Side-chain swaps in an antibody against a DUF2508 protein

The surface this antibody covers spans two helical stretches and the C-terminal tail of a DUF2508 domain-containing protein from Peptostreptococcaceae. It mixes leucines and tyrosines with several lysines. All structures here are predictions, and the binding outcomes are computed from their interfaces, not measured.

Target: MTYINFFKKEIDEEDQLINELRNAYSDLKSAESFFQSVKDPDLVDYAVFRLEAAKSRYSYFLKKAKESGVKSKSVYSL

Starting antibody Fv: VH: QVQLLQGGAGLLKPSETLSLTCAVYGGLLMLYAWSWIRQPPGKGLEWIGEILDDVFTNYNPSLESRISISVDTSKNQVFLRVRFVTAADTAVYFCSGPPLHKDYPGVLAIWGQGTMVTVSS VL: DIVMTQSPLSLPVTPGEPASISCRSSQSLLDSDGKNYLVWYLQKPGQAPHLLIYLASKRDSGVPGRFSGSGSGTDFTLKISRVEVEDVGVYYCMQSLDETNTFGQGTKLEIK

Co-folded model of the target and the binder:
């Protein structure tokens, strides 16, 4: 029981990290799409800052995933 | 559509370091794997390696000790370095990316024009 | 390393006739997901390679229907039902099963 619960907890933590990485991936694609479509000059700075924030968040979770032993095959499948 | 423009050295002496660039236009460097492939004159294609987001790299085991693949996201460029070159490194070098489908990074749909590199004897 | 072996290495063909190129891998390319991780490329003279077939049998967009890929496991075939002059070049198979990729030696298709 305790051994099984230990494995379940590790799986839950990895799943949470993969979910955070998936969310960061989705946000980055959304920020890129917005940046490419923006036409109002007053929104250009916002679009740039949003894109840079999304890049930073994605990079953070990607590095955390690698540190946790996540393999490149798992990242390819996001 | 994404476009790839290659640059870098053309003529090297033995033991020098080969440095090649692949500039990416029309897309983000992040999110995708980027690959290098080479072809010696009159010979077949040889896969060199790939990089995903400057975090994951996979290299051809026969070259792994001498190569590095890296990115500069601020310049939207992918780089290849090959250390301690010999005449055997004479080839046309291609960059490729993004893959046709994210889940299949080995499906090389978009290729650069190629850069001829000659290592003198 | 997964070794990829193509045959023939040289293939002279008369336009309008069929052509067939074989590719054999040293290990099965059929993954647990039921897919065969085999890719075909064509390198026309003076050009970079371009994608023809992926996952052994799927044509890339814009690839003519006369090209077809088949096979599973270790044995794969690229067929051209009617060769046209524009089909000349070197055909490569490539495995993409593991985290390293391996090309076959290439098959040079020429007009007789």
């Amino acid at each position: 029981m305790t051994y099984i619960n230990f494995f379940k907890k590790e799986i839950d933590e990895e799943d949470q990290l993969i979910n955070e990485l998936r969310n960061a991936y989705s946000d980055l694609k959304s920020a890129e799409s917005f940046f490419q479509s923006v036409k109002d000059p007053d929104l250009v700075d916002y679009a740039v800052f949003r894109l840079e924030a999304a890049k930073s968040r994605y990079s953070y979770f990607l590095k955390k995933a690698k540190e946790s032993g996540v393999k490149s095959k798992s990242v390819y499948s996001l | 559509q994404v476009q790839l423009l290659q640059g870098g050295a053309g003529l090297l002496k033995p033991s020098e370091t080969l440095s090649l660039t692949c500039a990416v236009y029309g897309g983000l460097l992040m999110l995708y794997a980027w690959s290098w492939i080479r072809q010696p004159p009159g010979k077949g294609l040889e896969w060199i390696g790939e990089i995903l987001d400057d975090v994951f790299t996979n290299y051809n085991p026969s070259l792994e000790s001498r190569i590095s693949i890296s990115v500069d996201t601020s310049k939207n460029q992918v780089f290849l370095r090959v250390r301690f070159v010999t005449a055997a490194d004479t080839a046309v070098y291609f960059c490729s990316g993004p893959p046709l489908h994210k889940d299949y990074p080995g499906v090389l749909a978009i290729w650069g024009q190629g850069t001829m590199v000659t290592v003198s004897s | 390393d997964i070794v990829m072996t193509q045959s023939p290495l040289s293939l002279p063909v008369t336009p309008g006739e069929p052509a067939s190129i074989s590719c054999r891998s040293s290990q099965s390319l059929l993954d647990s997901d039921g897919k065969n991780y085999l890719v075909w490329y064509l390198q026309k003279p003076g050009q970079a390679p371009h994608l023809l077939i992926y996952l052994a049998s799927k044509r890339d967009s814009g690839v003519p229907g006369r090209f077809s890929g088949s096979g599973s496991g270790t044995d794969f075939t690229l067929k051209i039902s009617r060769v046209e002059v524009e089909d000349v070049g070197v055909y490569y198979c490539m495995q993409s099963l593991d985290e390293t990729n391996t090309f076959g030696q290439g098959t040079k298709l020429e007009i007789k």

Antibody residues are marked HC (heavy chain) or LC (light chain) and numbered sequentially along each chain; the others belong to the target. Each mutant is made from, and compared with, the best design so far, called the template.

The first mutant combines HC V55A and HC P105L. The valine packs against target L62, K63 and K66, and the proline against Y76. The pair is predicted to be harmless, with no clear gain, so the template stays. Alanine keeps L62 and a backbone hydrogen bond to K66, while leucine reaches K73 as well as Y76. A loss at one site may offset a gain at the other.

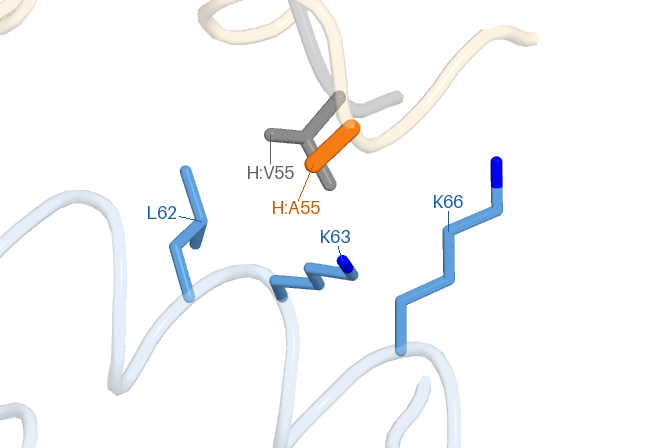
HC V55A beside target L62, K63 and K66, with the old side chain gray, the new one orange and target residues blue. The close-ups each come from a single predicted structure, whose polar contacts are dashed; the text follows the consensus of the predictions, so the two can differ.

Next come HC E50D and HC F56N. The glutamate hydrogen-bonds to target Y76, and the phenylalanine lies among L62, K66, S72 and V75. Predicted affinity is much lower, and the complex cannot be modelled reliably. Aspartate may be too short for the bond, and asparagine too small and polar to replace the ring.

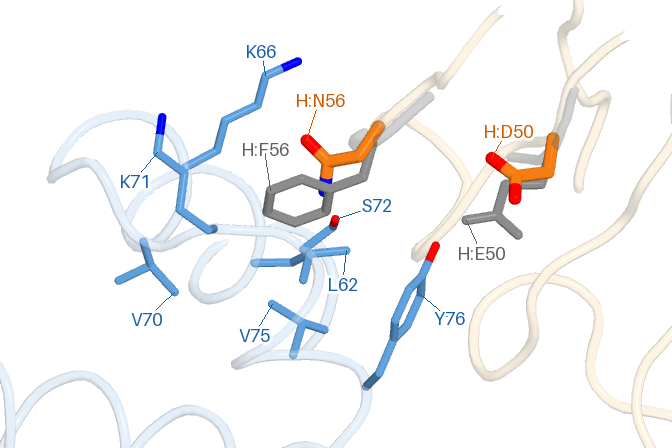
HC F56N and HC E50D, laid onto the template's pose, near target L62, K66, V75 and Y76.

HC L31H replaces a CDR-H1 leucine nestled against target Y25, L28, K29 and Y58. The swap is predicted to be very harmful, and the antibody's placement becomes uncertain. A flat, polar imidazole probably suits this largely nonpolar site poorly.

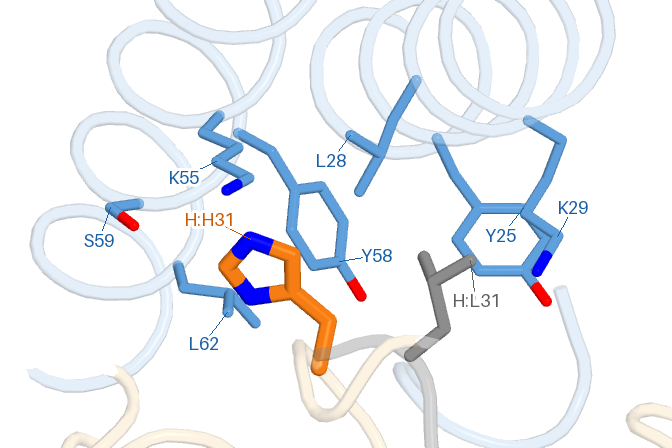
HC L31H among target Y25, L28, K29 and Y58.

HC F56E changes only the ring that rests on target L62, K66, S72 and V75. Predicted affinity falls far below the template's, with no dependable docking. Although glutamate could in principle pair with K66, the site seems to need nonpolar surface more than a countercharge.

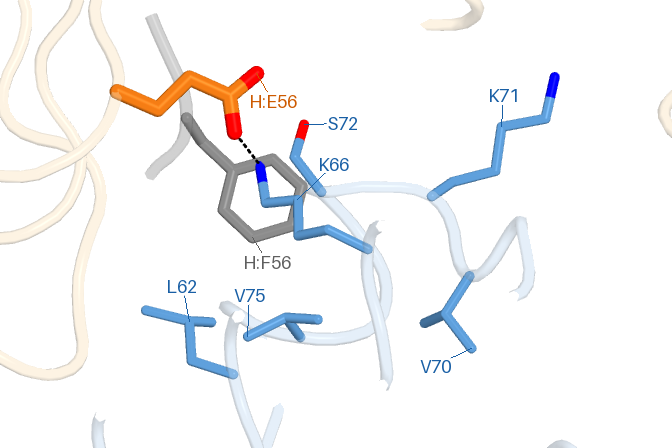
HC F56E near target L62, K66, S72 and V75.

HC V55I adds one carbon to the valine touching target L62, K63 and K66. This is predicted to be harmful, and the modelled arrangement is doubtful. Since alanine is tolerated in the first mutant, room here may be limited.

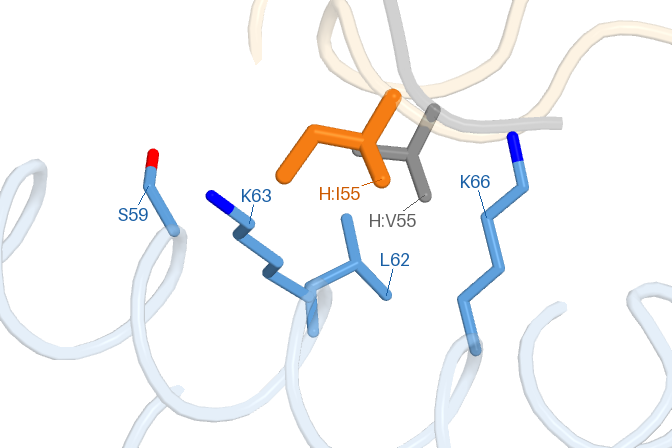
HC V55I beside target S59, L62, K63 and K66.

Another mutant joins HC M30L, HC D53E and LC E99M. The methionine contacts target L28, K55 and Y58; the aspartate hydrogen-bonds to Y58 and touches L62; the glutamate hydrogen-bonds to S72. Predicted affinity is far lower, and no trustworthy complex emerges. Either hydrogen bond could be disrupted, or the branched leucine could fit badly, but the effects cannot be separated.

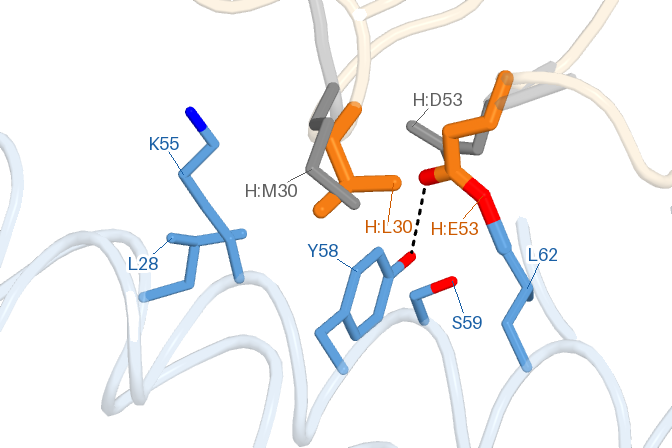
HC M30L and HC D53E near target L28, K55, Y58 and L62.

HC L31F enlarges the leucine beside target Y25, L28, K29 and Y58, while HC N58R replaces an asparagine that only grazes S72 and Y76. Together they are predicted to be very harmful, leaving the binding geometry unresolved. The ring may crowd its site, and arginine adds positive charge near a lysine-bearing tail.

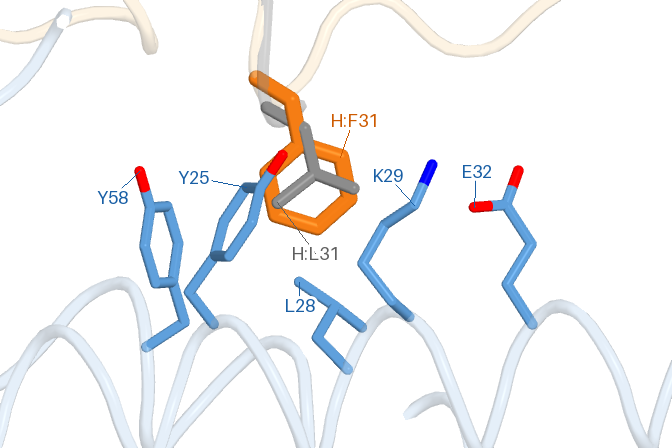
HC L31F among target Y25, L28, K29, E32 and Y58.

HC D53L replaces the aspartate that hydrogen-bonds to target Y58 and packs against Y58 and L62. Predicted affinity is lower, and the new contacts cannot be placed with certainty. Leucine's side chain cannot accept a hydrogen bond, which plausibly matters in this template.

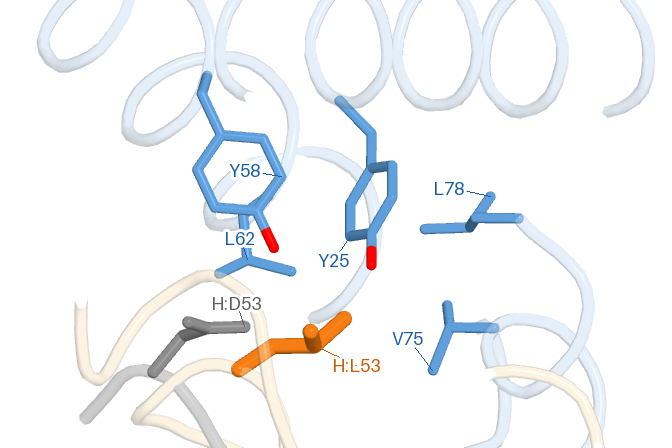
HC D53L with target Y58, L62 and V75.

HC F56G removes the side chain lying among target L62, K66, S72 and V75. The result is predicted to be severely harmful, with no settled position for the antibody. Glycine offers nothing to pack and can loosen a loop. With the glutamate mutant, this suggests that the ring anchors CDR-H2.

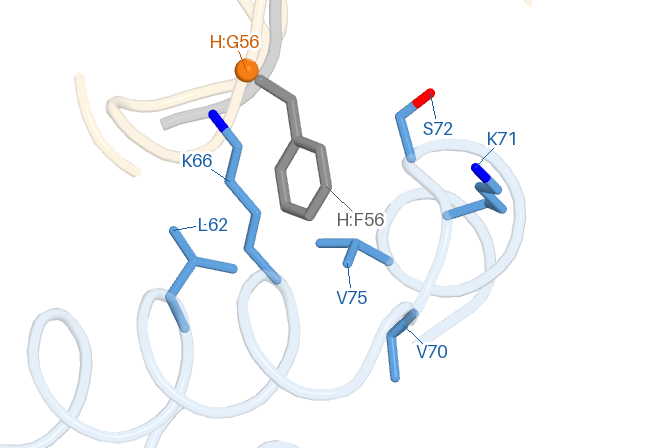
HC F56G, laid onto the template's pose, near target L62, K66, S72 and V75.

HC L52D puts a carboxylate where leucine packs against target V75 and Y76. Predicted affinity drops steeply, and the model of the complex is unreliable. Shielding a charge from water against these uncharged side chains is probably costly.

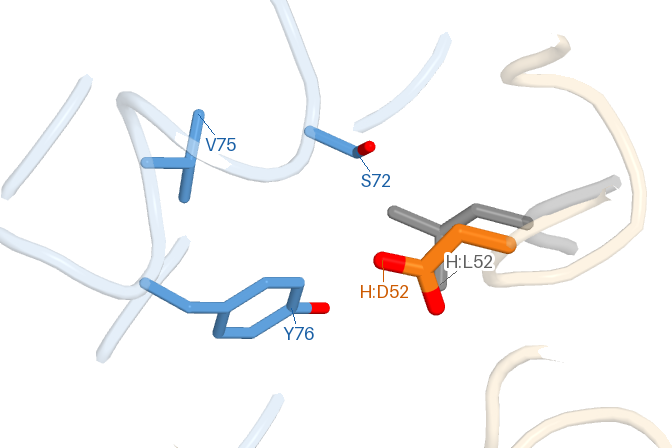
HC L52D beside target S72, V75 and Y76.

HC P98S and HC P105R replace two CDR-H3 prolines, the first without a steady target contact and the second resting on target Y76. Predicted affinity is much higher, and this mutant becomes the template. The serine now touches Y76, and the arginine lies along K73 and Y76 despite sharing the lysine's charge. HC L100 gains a backbone hydrogen bond to target Y25, and HC D53 bonds to S59, although HC E50 loses its bond to Y76. Removing prolines may let the loop settle better, but neither swap can claim the gain alone.

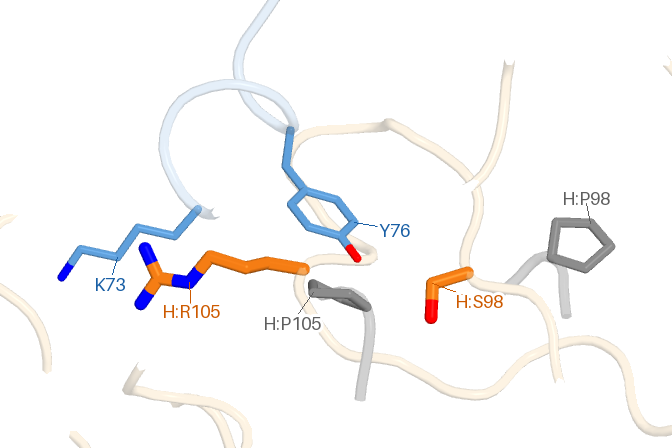
HC P105R and HC P98S near target K73 and Y76.

HC P99D replaces another proline in this loop, one that just brushes target Y76. The swap is predicted to be helpful and is carried forward. The aspartate itself only skims Y25, but HC L31 gains a backbone hydrogen bond to that residue, and HC A33 and HC E50 pack against Y76. HC D53 loses its bond to S59. The benefit is probably indirect, arising from a change in loop shape.

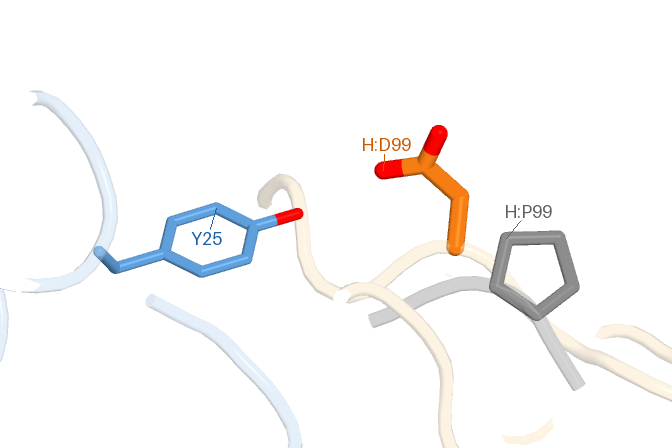
HC P99D near target Y25.

HC D53L returns, now with HC T57I and LC L97M. In this template the aspartate packs against target Y58 and L62 without hydrogen-bonding to Y58, while the threonine and LC leucine only graze Y76 and K73, respectively. Predicted affinity rises, and all three swaps enter the template. HC L53 packs against S59 and L62, LC M97 makes a backbone hydrogen bond to K73, and HC I57 has no consistent contact. HC E50 also recovers its bond to Y76. Leucine may be acceptable now because the aspartate's bond is already gone, or its companions may outweigh a cost.

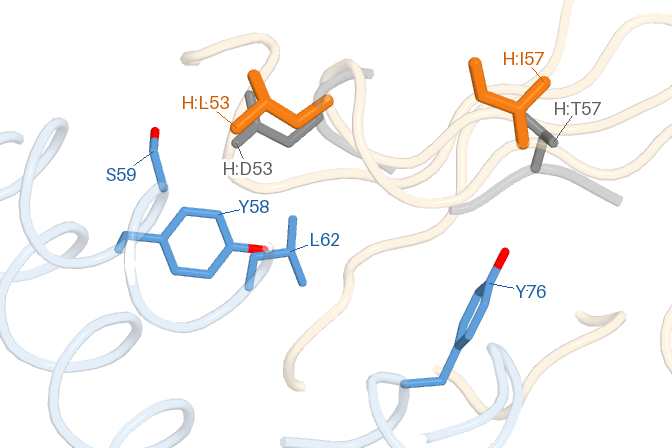
HC D53L and HC T57I with target Y58, S59, L62 and Y76.

HC L31V shortens the leucine that packs against target Y25, L28 and K29 and bonds through its backbone to Y25. This is predicted to be harmful. Valine still touches Y25 and L28 but loses K29 and the hydrogen bond. Taken with the histidine and phenylalanine mutants, this suggests that the site selects for leucine's shape as well as its nonpolar character.

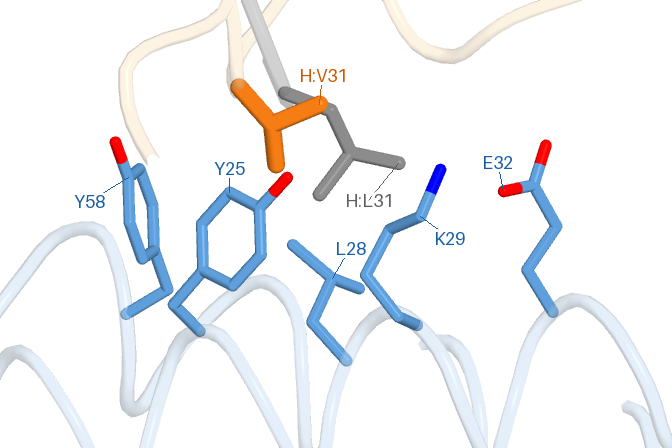
HC L31V among target Y25, L28, K29 and Y58.

HC L53T and HC R105V shrink a leucine touching target S59 and L62 and an arginine touching S72, K73 and Y76. The mutant has lower predicted affinity. Threonine gives up S59 and valine gives up S72, while HC L100 loses its backbone bonds to S77 and L78. Neighboring CDR-H3 residues form new backbone bonds to Y76, apparently without making up the loss.

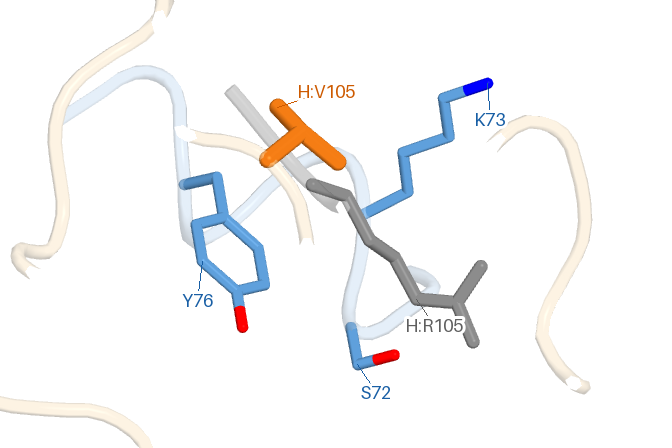
HC R105V beside target S72, K73 and Y76.

HC V55A is then combined with HC H101F and LC E99P. The valine contacts target L62, K63 and K66; the histidine packs against Y25 and bonds to it through the backbone; the glutamate touches K71 and hydrogen-bonds to S72. The combination is predicted to be very harmful. Phenylalanine preserves the Y25 contacts and alanine keeps L62 and the backbone bond to K66, but proline loses hold of the target. Because HC V55A is tolerated earlier, LC E99P is the likeliest cause, though it is not tested alone.

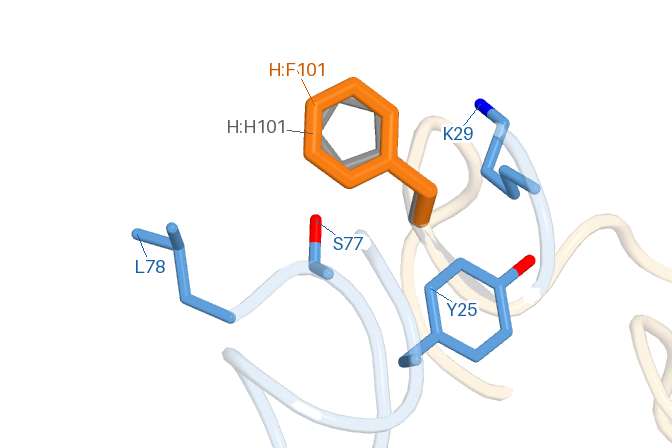
HC H101F with target Y25, K29, S77 and L78.

HC R105I replaces the arginine lying along target S72, K73 and Y76, and LC M97W enlarges the methionine whose backbone bonds to K73. Predicted affinity is far lower. Tryptophan keeps that bond, but isoleucine shifts to Y76 and S77, and HC L100 loses its backbone bond to S77. A short, branched side chain may disturb the loop's pairing with the tail, as valine may have done; tryptophan's bulk could also contribute.

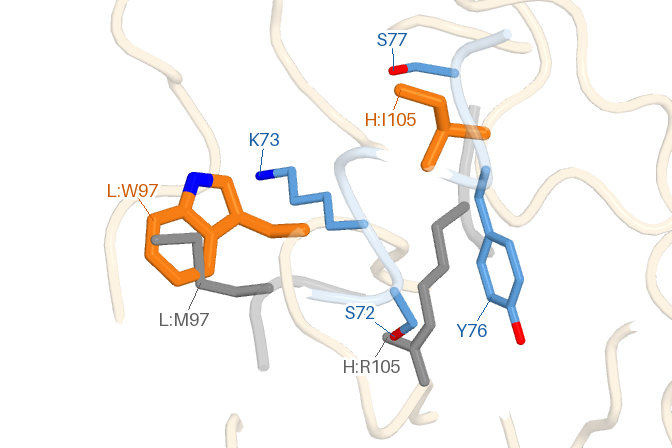
HC R105I and LC M97W near target S72, K73, Y76 and S77.

HC L28V, HC D103Q and LC Y37N alter a leucine touching target L28, E32 and K55, an aspartate paired backbone to backbone with S77, and a tyrosine packed against K73. The set is predicted to be harmful. Valine retains only E32, asparagine no longer holds K73, and glutamine keeps a backbone bond to S77. Lost packing at the two shortened side chains is a reasonable explanation.

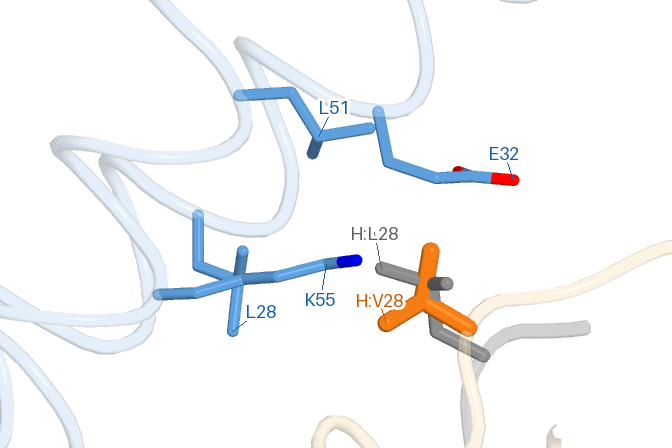
HC L28V near target L28, E32, L51 and K55.

The best design therefore carries HC D53L, T57I, P98S, P99D and P105R, together with LC L97M. Its predicted affinity is much higher than that of the starting antibody, and its interface is modelled with confidence.

Final antibody Fv: VH: QVQLLQGGAGLLKPSETLSLTCAVYGGLLMLYAWSWIRQPPGKGLEWIGEILLDVFINYNPSLESRISISVDTSKNQVFLRVRFVTAADTAVYFCSGSDLHKDYRGVLAIWGQGTMVTVSS VL: DIVMTQSPLSLPVTPGEPASISCRSSQSLLDSDGKNYLVWYLQKPGQAPHLLIYLASKRDSGVPGRFSGSGSGTDFTLKISRVEVEDVGVYYCMQSMDETNTFGQGTKLEIK

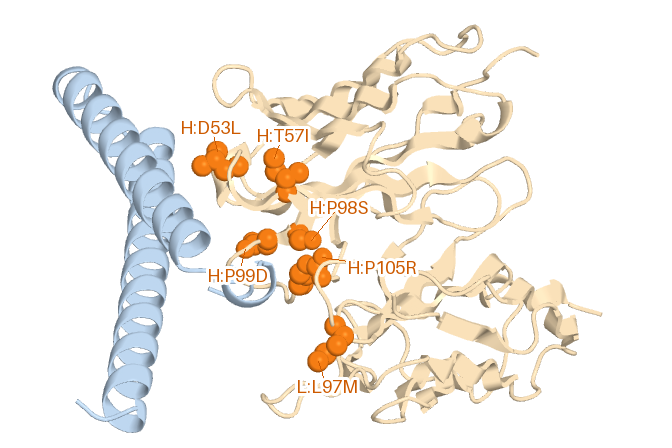
The final complex, with the target pale blue, the antibody pale orange and side chains that differ from the start shown as orange spheres.

On this target, the predictions favor closely fitted nonpolar side chains against the helices. Leucine at HC 31 meets target Y25, L28 and K29, supported by HC L28 and HC M30. In CDR-H2, they favor the ring of HC F56 between target L62 and V75, leucine at HC 52 against V75 and Y76, and a small residue at HC 55. Leucine at HC 53 appears to depend on its context.

Along the tail, the predictions favor a CDR-H3 with fewer prolines, whose HC L100 and HC D103 pair with the target backbone at S77 and L78. The best design also places the long HC R105 beside target K73 and Y76, holds K73 with LC Y37 and a salt bridge from LC D31, and hydrogen-bonds to Y76 and S72 through HC E50 and LC E99. The changes to avoid are charge at HC 52 or 56, loss of the HC 56 ring, and reshaping of HC 31. Less certainly, since they appear only in combinations, the predictions also disfavor short, branched residues at HC 105 and loss of the LC 99 glutamate.